Interviewer: What is the target?

Designer: It is the competence protein ComK from Halolactibacillus, and the binder is a 65-residue minibinder. Every structure and outcome here is a computed prediction, with nothing measured by experiment.

Interviewer: The target sequence is: MHINTLPHYLISHKTLYLEQSFDPRSETIIEETHASYTCLQPMTTILEQTCLSFGSTVAGRKKSMQKIFNLNQTPIFPISPHHDLYCFQTHSPRMDHCVFIMTTHLTHYTACADGITFHFNSGRAKHVQMTNTRVEKIMALLSLYQLYFKNTHPIKRTLYV

The starting binder is: MTTKEIQDLAQYVYSVYDRMKEYVEENYGKKDPEAAKKIIEILDKADKKVYIIALKMVLENDDNQ

Computed backbone of the complex, before any changes:
Amino acid sequence: MHINTLPHYLISHKTLYLEQSFDPRSETIIEETHASYTCLQPMTTILEQTCLSFGSTVAGRKKSMQKIFNLNQTPIFPISPHHDLYCFQTHSPRMDHCVFIMTTHLTHYTACADGITFHFNSGRAKHVQMTNTRVEKIMALLSLYQLYFKNTHPIKRTLYV
Amino acid sequence: MTTKEIQDLAQYVYSVYDRMKEYVEENYGKKDPEAAKKIIEILDKADKKVYIIALKMVLENDDNQ
């Protein structure tokens, strides 16, 4: 069993989700399709470094989306639409139980009495305490962003097969 | 409109515009590539305005009232 603590991490097409670590030896728990890591960087730092690796900043991405869509806030963050790399946050990033979920391998979700379970094509799943109304809104927004950007690249085939 | 109705409408618009763009490319892409490109750009701009409106409607929607 290998649980490596990384000093740095960049979100990739292997990444399923990030969540806060409550272990004092790390800041973030990272789940990939076939591996798990912990990381010394907070989730927000990981996102910023990932955006930098694509030649942008989180603030720059948010400003571009605001200008294109005339929207102030959205739970969907397009890390790189060209690479079909989107994430969404389940809650405000100030909340301890916020999860950054990557959409690449997300197949579906199931609702139960105490929350939502997100299912990934790797067979992994993540349960989150959130409302049906919120997840329905997030999925609708994601689908609309994908419709907007879809004419520029083949989206899901490069990662699932 | 509900969030579901907005999604269904946007998906319908996408499918209609995609067929129109495909028709132009298939029938005129080689014959007149400059005209085909301009027409596809116009169609692309038009359907994208619908998705922007749909995004705003979903963000403003309160289905639980």
């Amino acid at each position: 069993m290998h649980i490596n603590t990384l000093p740095h991490y960049l979100i990739s097409h292997k990444t399923l989700y990030l969540e806060q670590s409550f272990d004092p030896r790390s800041e973030t728990i990272i789940e990939e399709t076939h591996a798990s890591y912990t990381c010394l960087q907070p989730m927000t730092t990981i996102l910023e470094q990932t955006c930098l690796s694509f030649g942008s900043t989180v603030a720059g991405r948010k400003k571009s989306m605001q200008k294109i869509f005339n929207l102030n806030q959205t739970p969907i963050f397009p890390i790189s639409p060209h690479h079909d790399l989107y994430c969404f946050q389940t809650h405000s990033p100030r909340m301890d139980h916020c999860v950054f979920i990557m959409t690449t391998h997300l197949t579906h979700y199931t609702a139960c009495a105490d929350g939502i379970t997100f299912h990934f094509n790797s067979g992994r799943a993540k349960h989150v305490q959130m409302t049906n109304t919120r997840v329905e809104k997030i999925m609708a927004l994601l689908s609309l962003y994908q419709l907007y950007f879809k004419n520029t690249h083949p989206i899901k085939r490069t990662l699932y097969v | 409109m509900t969030t579901k109705e907005i999604q269904d409408l946007a998906q319908y618009v996408y499918s209609v515009y995609d067929r129109m763009k495909e028709y132009v490319e298939e029938n005129y892409g080689k014959k007149d590539p400059e005209a085909a490109k301009k027409i596809i750009e116009i169609l692309d701009k038009a359907d994208k305005k619908v998705y922007i409106i749909a995004l705003k409607m979903v963000l403003e929607n309160d289905d639980n009232q």

Where does it sit?

Designer: Mainly along a target helix bearing Ala140, Leu141, Leu144, Tyr145, Leu147 and Tyr148, with Phe69 and Leu71 nearby. The binder's second helix covers most of this oily surface, helped by its first. Residues numbered above 65 always belong to the target, and the others we discuss to the binder.

Interviewer: What happens with Q11F+Y51L+V58P?

Designer: Gln11 grazes target Leu147, Tyr51 lies against Leu147 and Tyr148, and Val58 against Leu141 and Leu144. The mutant scores far below the start, with no reliable pose. Proline may disrupt the second helix, though the three changes cannot be separated.

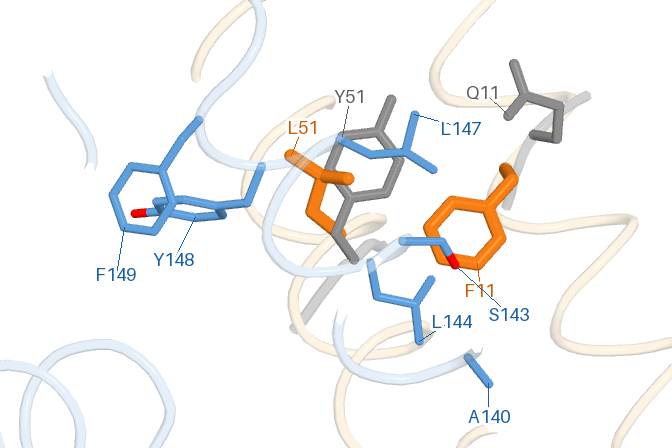
Y51L and Q11F overlaid on the earlier pose near Leu147 and Tyr148, with old side chains gray, new ones orange and target residues blue. Throughout, dashed lines are the polar contacts of just the one model drawn; the text counts only contacts that most of the models share.

Interviewer: And A54L+K56E+V58T?

Designer: Ala54 touches target Leu144, Lys56 skims Phe69, Asn70 and Leu71, and Val58 meets Leu141 and Leu144. Computed binding goes down. Leu54 and Glu56 keep the same partners, but Thr58 loses Leu144, suggesting that a hydroxyl suits this greasy spot poorly.

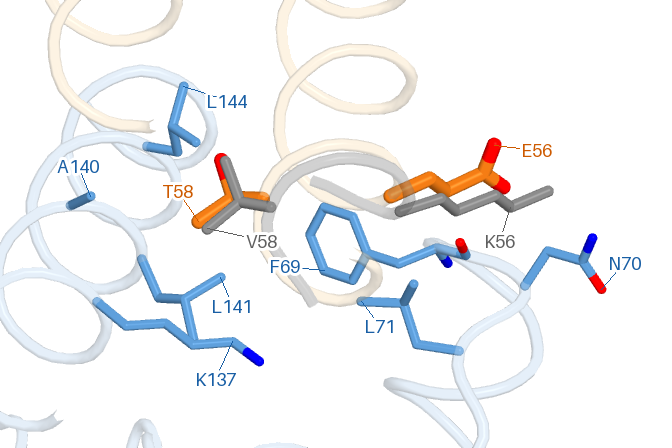
V58T and K56E near target Asn70, Leu141 and Leu144.

Interviewer: What about D18T+D47Y+L55K?

Designer: Neither aspartate has a lasting contact, while Leu55 nestles among target Phe69, Leu141, Leu144 and Tyr145. The mutant is predicted to bind far more weakly and cannot be placed with confidence. Burying a lysine's charge is the likely problem.

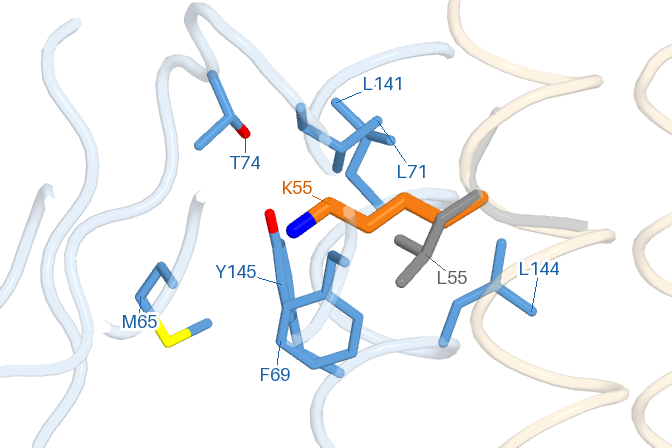
L55K overlaid on the earlier pose among target Phe69, Leu141, Leu144 and Tyr145.

Interviewer: How does Q7M+K48T+L55M fare?

Designer: Gln7 rests on target Ala140, Lys48 on Tyr148, and Leu55 in that hydrophobic pocket. This comes out far behind in the prediction, without a dependable pose. Methionine is nonpolar, so its shape may be at fault, or either other change may be.

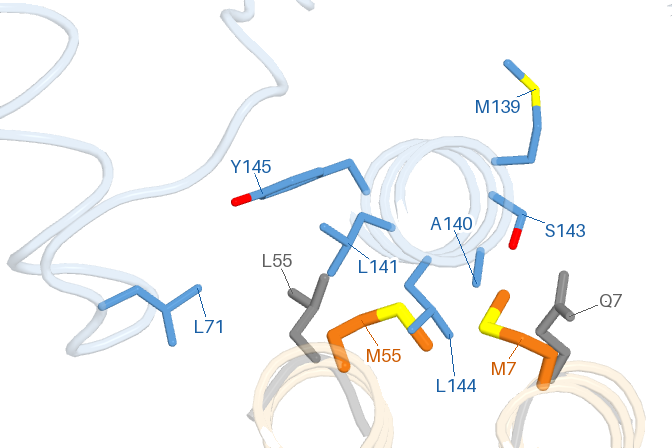
L55M and Q7M overlaid on the earlier pose by target Ala140, Leu144 and Tyr145.

Interviewer: What does K37D+L55I+L59G do?

Designer: Lys37 has no steady partner and Leu55 fills the pocket. Leu59 touches target Leu71 and Leu141, and its backbone hydrogen-bonds to Lys137. The mutant is predicted to be beneficial and becomes the running best. Ile55 retains Phe69, Leu144 and Tyr145, Gly59 keeps only the backbone bond, and binder Ile52 gains Ile68. Less bulk may let the helix settle differently, but no single change can take the credit.

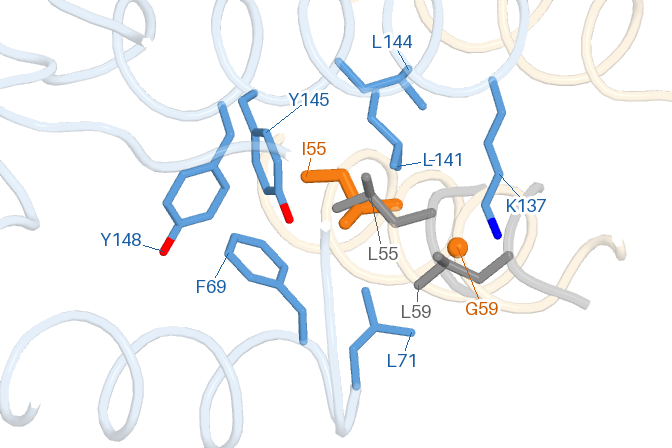
L55I and L59G with target Phe69, Lys137, Leu141 and Leu144.

Interviewer: From there, what about Q7A+G59M?

Designer: Gln7 touches target Ala140 and now hydrogen-bonds to Ser143, while Gly59 bonds to Lys137. The pair is predicted to be neutral and is not kept. Met59 adds packing against Leu71, Thr74, Pro75, Lys137 and Leu141, but Ala7 hardly reaches its partners, Lys56 loses Asn70 and Val58 loses Leu144. Gains and losses may cancel.

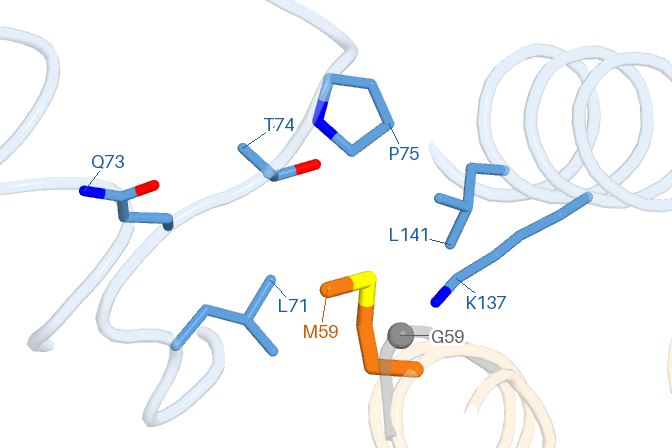
G59M beside target Leu71, Thr74, Pro75 and Leu141.

Interviewer: And K48D+I52Q+D63W?

Designer: Lys48 lies on target Tyr148 and Asn151, and Ile52 on Ile68, Phe69 and Tyr148. Asp63, in the binder's tail, touches Thr133 and forms salt bridges with Arg134 and Lys137. Computed binding drops steeply, leaving no trustworthy pose. Removing the tail's charge pairs and making position 52 polar could both hurt.

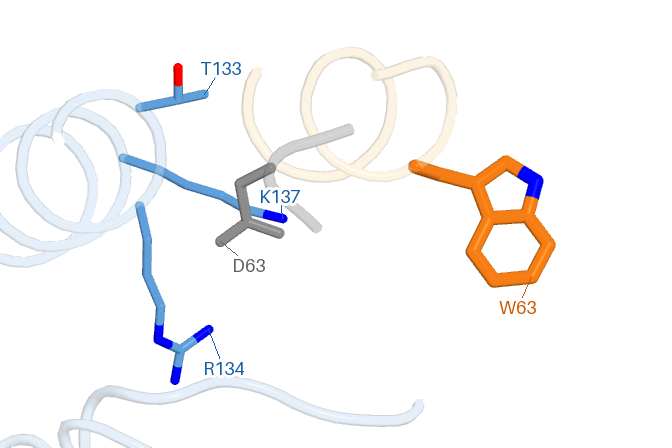
D63W overlaid on the earlier pose near target Thr133, Arg134 and Lys137.

Interviewer: What comes of I55Q+N61Q?

Designer: Ile55 sits against target Phe69, Leu144 and Tyr145, and the backbone of Asn61 bonds to Lys137. The mutant scores far below the running best, and its placement is uncertain. Since any side chain could in principle keep a backbone bond, I suspect the polar amide in the pocket.

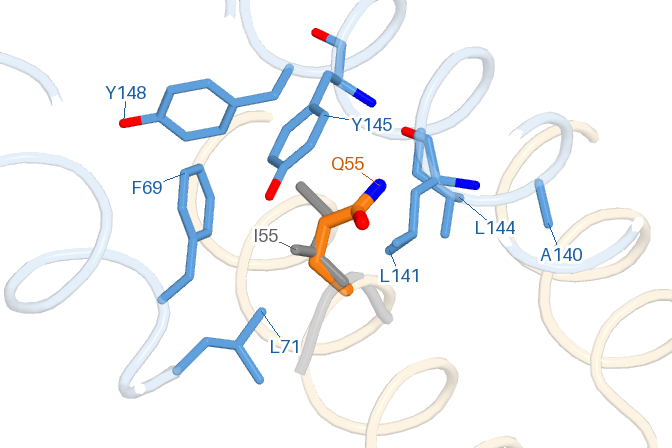
I55Q overlaid on the earlier pose among target Phe69, Leu144 and Tyr145.

Interviewer: How about D47Q+K56M+V58Y?

Designer: Asp47 now hydrogen-bonds to target Asn151, Lys56 touches Asn70, and Val58 meets Leu141 and Leu144. These changes are predicted to be strongly deleterious, with no convincing pose. Tyrosine may be too large for the valine's space.

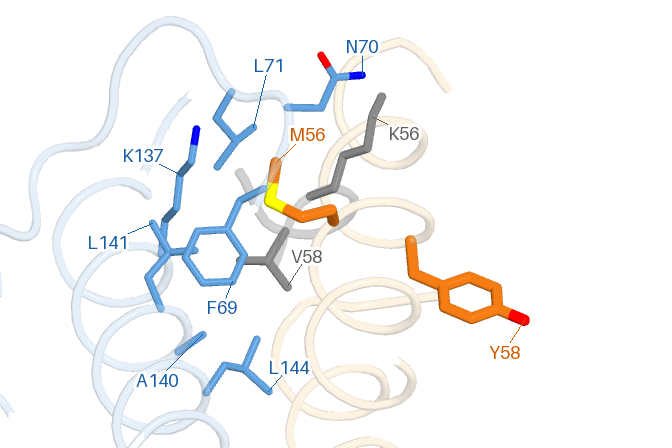
V58Y and K56M overlaid on the earlier pose near target Asn70, Leu141 and Leu144.

Interviewer: And D37S+D44L+K48L?

Designer: Asp37 has no regular contact, Asp44 brushes target Asn151 and Thr152, and Lys48 leans on Tyr148 and Asn151. Predicted binding is much weaker, and no reliable pose emerges. Leucine side chains cannot hydrogen-bond, which may suit this polar end of the site badly.

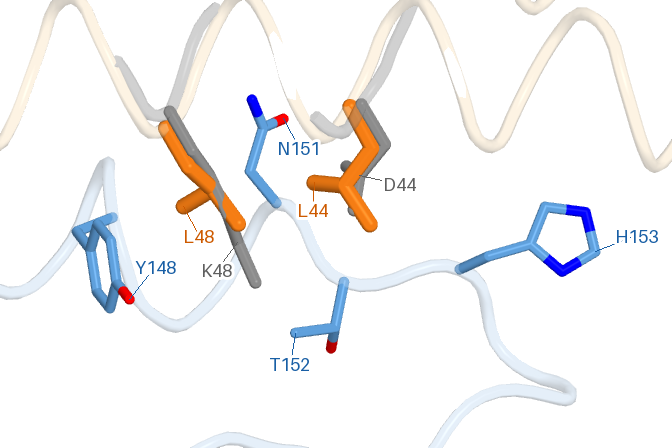
K48L and D44L overlaid on the earlier pose by target Tyr148, Asn151 and Thr152.

Interviewer: What happens with Q11V+D37S+I52Y?

Designer: Gln11 grazes target Leu147, Asp37 is unengaged, and Ile52 contacts Ile68, Phe69 and Tyr148. The mutant falls far behind in the prediction. Val11 and Ser37 make no steady contact, while Tyr52 keeps those partners and adds a hydrogen bond to the Ile68 backbone. The contacts do not explain so large a loss.

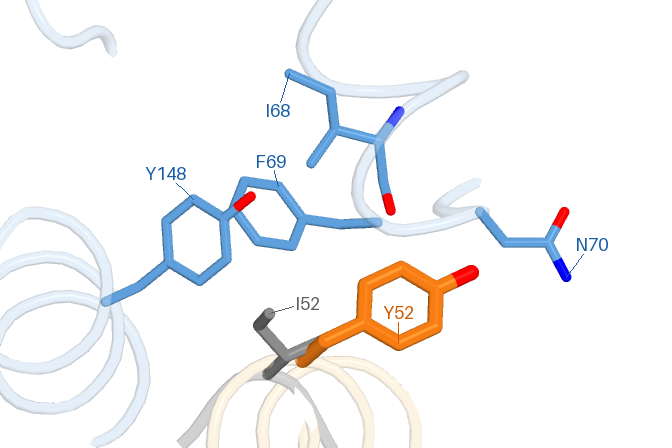
I52Y with target Ile68, Phe69 and Tyr148.

Interviewer: What about Q7Y+K56Y+D63H?

Designer: Gln7 meets target Ala140 and Ser143, Lys56 touches Asn70, and Asp63 pairs with Arg134 and Lys137. Computed binding goes down sharply, with no secure placement. Losing the tail's negative charge may again matter, as may the two bulky tyrosines.

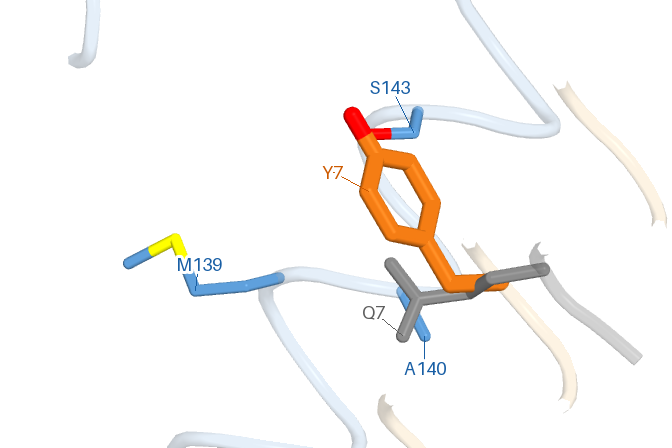
Q7Y near target Met139, Ala140 and Ser143.

Interviewer: How does D47E+K48N fare?

Designer: Asp47 hydrogen-bonds to target Asn151, and Lys48 lies against Tyr148 and Asn151. The mutant is predicted to bind more tightly, and both changes join the running best. Glu47 keeps its bond, while Asn48 keeps the packing and adds hydrogen bonds to Asn151 and the Tyr148 backbone. A short amide seems well matched to these polar groups, though Glu47 may contribute too.

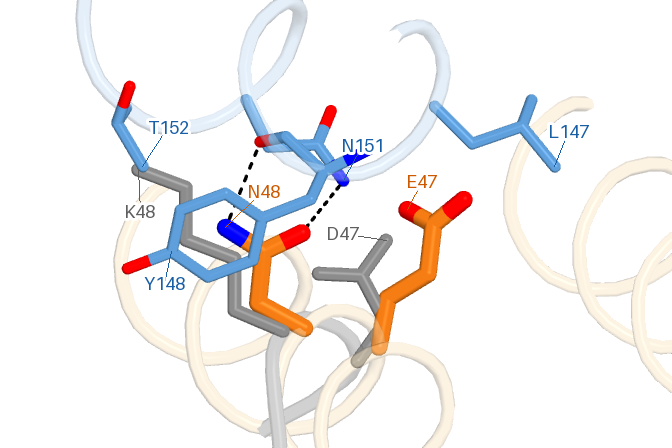
K48N and D47E beside target Tyr148 and Asn151.

Interviewer: And Y14L+I52V+I55M?

Designer: Tyr14, on the first helix, touches target Leu147 and hydrogen-bonds to Lys150. Ile52 covers Ile68, Phe69 and Tyr148, and Ile55 occupies the pocket. The mutant scores far below the running best and lacks a credible pose. Methionine at 55 is again a suspect, but shrinking the other two residues could also loosen the packing.

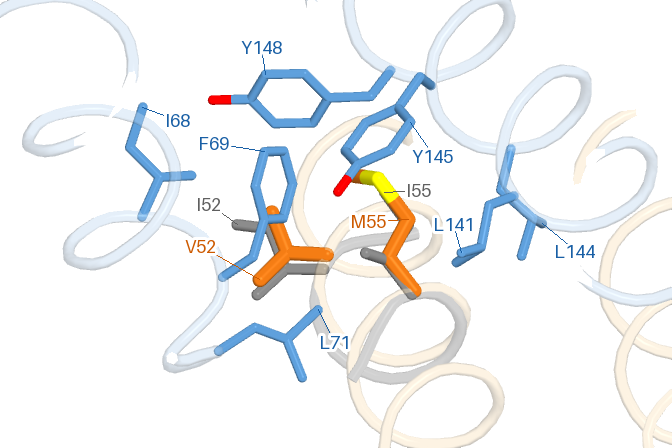
I55M and I52V overlaid on the earlier pose near target Phe69, Leu144 and Tyr148.

Interviewer: What does K56P+V58I+D62Q do?

Designer: Lys56 touches target Asn70 and bonds to its backbone, Val58 meets Leu141 and Leu144, and Asp62 skims Thr133. The set is predicted to be highly deleterious. Pro56 shifts to Phe69 and Leu71, Ile58 adds Ala140, and Gln62 is unengaged. Binder Ala10 gains Leu144 as Ala54 loses it, and the salt bridges that Glu25 and Asp37 now make with Arg157 in the running best disappear. Such distant effects may reflect proline distorting the helix.

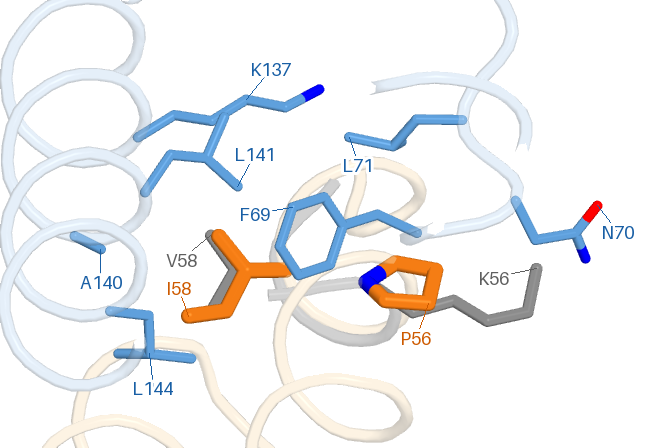
V58I and K56P with target Phe69, Leu71, Ala140 and Leu144.

Interviewer: What about E41A+A54L+N61L?

Designer: Ala54 touches target Leu144, while Glu41 and, at this stage, Asn61 have no steady partners. Computed binding goes up, making this the running best. Ala41 stays unengaged, Leu54 keeps Leu144, and the Leu61 backbone bonds to Lys137. Binder Thr3 gains Ala140, and Val58 gains Lys137 and Ala140, suggesting a snugger fit. A54L also appears in an earlier mutant that scores lower, so its companions or background probably matter.

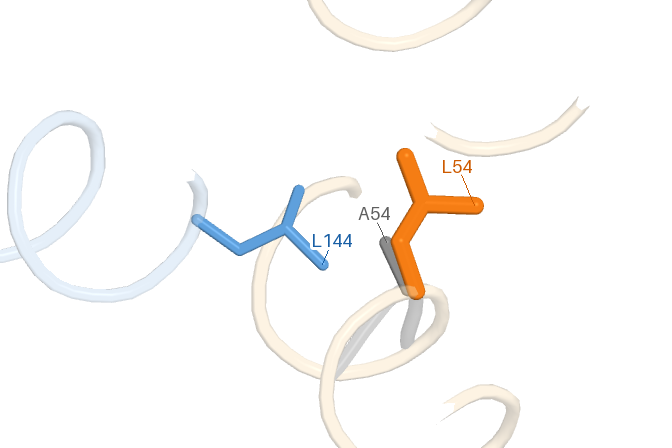
A54L against target Leu144.

Interviewer: And Q7I+Y51W+K56S?

Designer: Gln7 rests on target Ala140, Tyr51 on Leu147 and Tyr148, and Lys56 on Asn70. The mutant comes out behind in the prediction. Ile7 adds Leu144, Trp51 keeps the same partners, and Ser56 bonds to the Phe69 backbone. However, Thr3 leaves Ala140, and hydrogen bonds from Lys21 to Asn151 and from Asn48 to the Tyr148 backbone vanish. The larger ring may nudge the binder out of register.

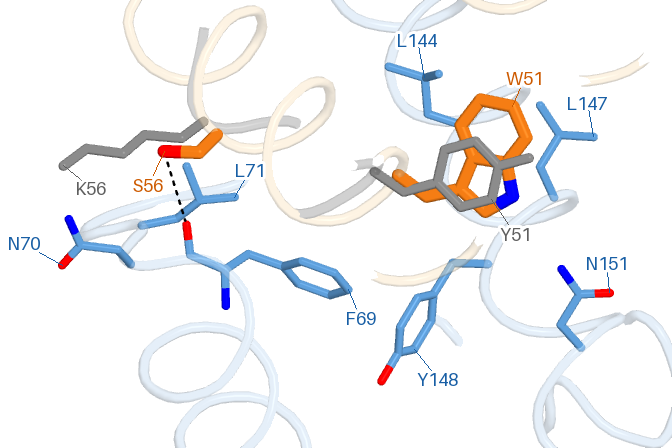
Y51W and K56S near target Phe69, Asn70, Leu147 and Tyr148.

Interviewer: How about D37Y+E47V+E60R?

Designer: Asp37 forms a salt bridge with target Arg157, Glu47 bonds to Asn151, and Glu60 grazes Leu71. The mutant is predicted to bind far more weakly. Tyr37 and Arg60 find no steady partners, and Val47 scarcely reaches Asn151. Lys56 gains Phe69, but Lys21 and Asp44 lose Asn151, and Asn48 loses its bond to Tyr148. The unravelling of this polar network is the likely cost.

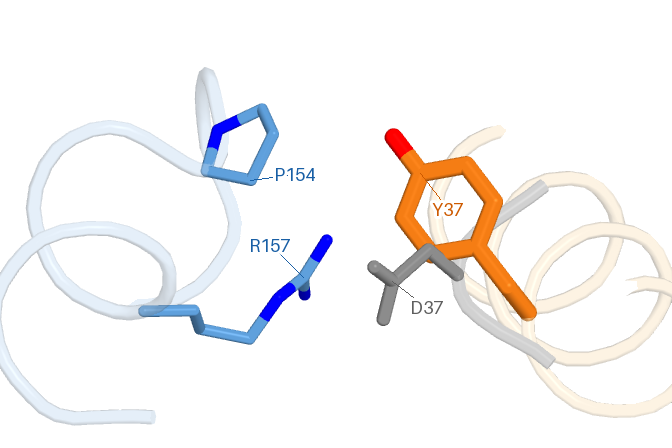
D37Y near target Pro154 and Arg157.

Interviewer: What happens with T3A+D44S?

Designer: Thr3 touches target Ala140, and Asp44 touches Asn151. Computed binding is about level, so the running best stays. Ala3 moves to Glu136, Ser44 hydrogen-bonds to Asn151 through both backbone and side chain, and Ala10 gains Leu144. These look like roughly even trades.

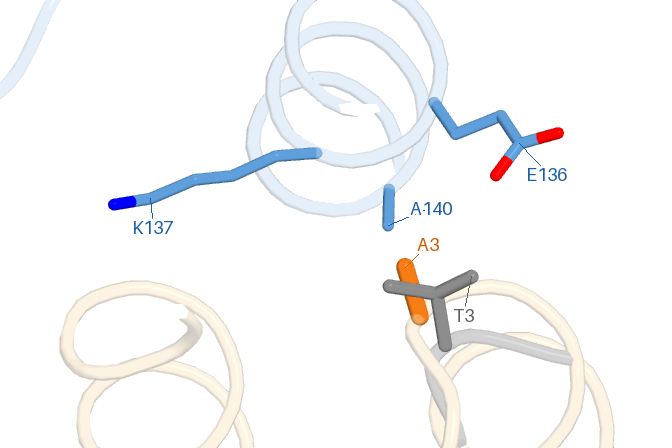
T3A beside target Glu136, Lys137 and Ala140.

Interviewer: Which design is best overall?

Designer: The one carrying K37D+L55I+L59G, D47E+K48N and E41A+A54L+N61L. It scores far above the start, with a confidently predicted interface. Its sequence is: MTTKEIQDLAQYVYSVYDRMKEYVEENYGKKDPEAADKIIAILDKAENKVYIILIKMVGELDDNQ

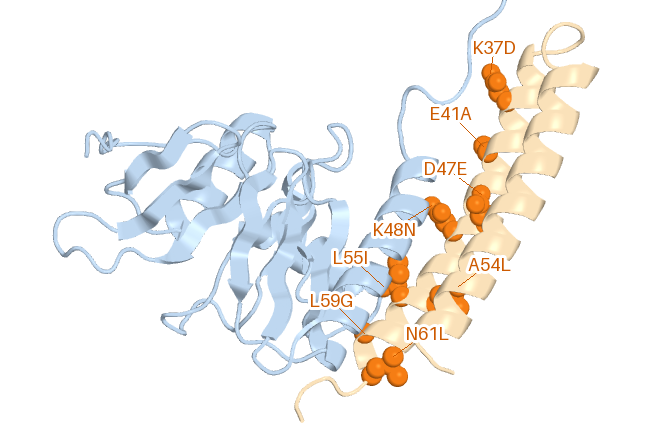
The final complex, with the target pale blue, the binder pale orange and side chains that differ from the start as orange spheres.

Interviewer: So what does this target want from a binder?

Designer: The changes all come in groups, so preferences at single positions are inferences. The predictions favor a hydrophobic face on the second helix: Ile52 against target Ile68, Phe69 and Tyr148, Ile55 against Phe69, Leu144 and Tyr145, and Val58 against Leu141 and Leu144. Compact, branched side chains suit these three positions, flanked by Tyr14, Tyr51 and Leu54. Position 59 seems to need no side chain.

Around that face they favor polar partners: Asn48 and Glu47 hydrogen-bonding to target Asn151, acidic residues at 25 and 37 for Arg157, and another at 63 for Arg134. They disfavor proline in the second helix, polar residues or methionine at 55, tyrosine at 52 or 58, hydrophobic replacements around Asn151, and loss of the charge at 63. Extra contacts alone do not ensure tighter predicted binding, especially when existing ones are lost in exchange.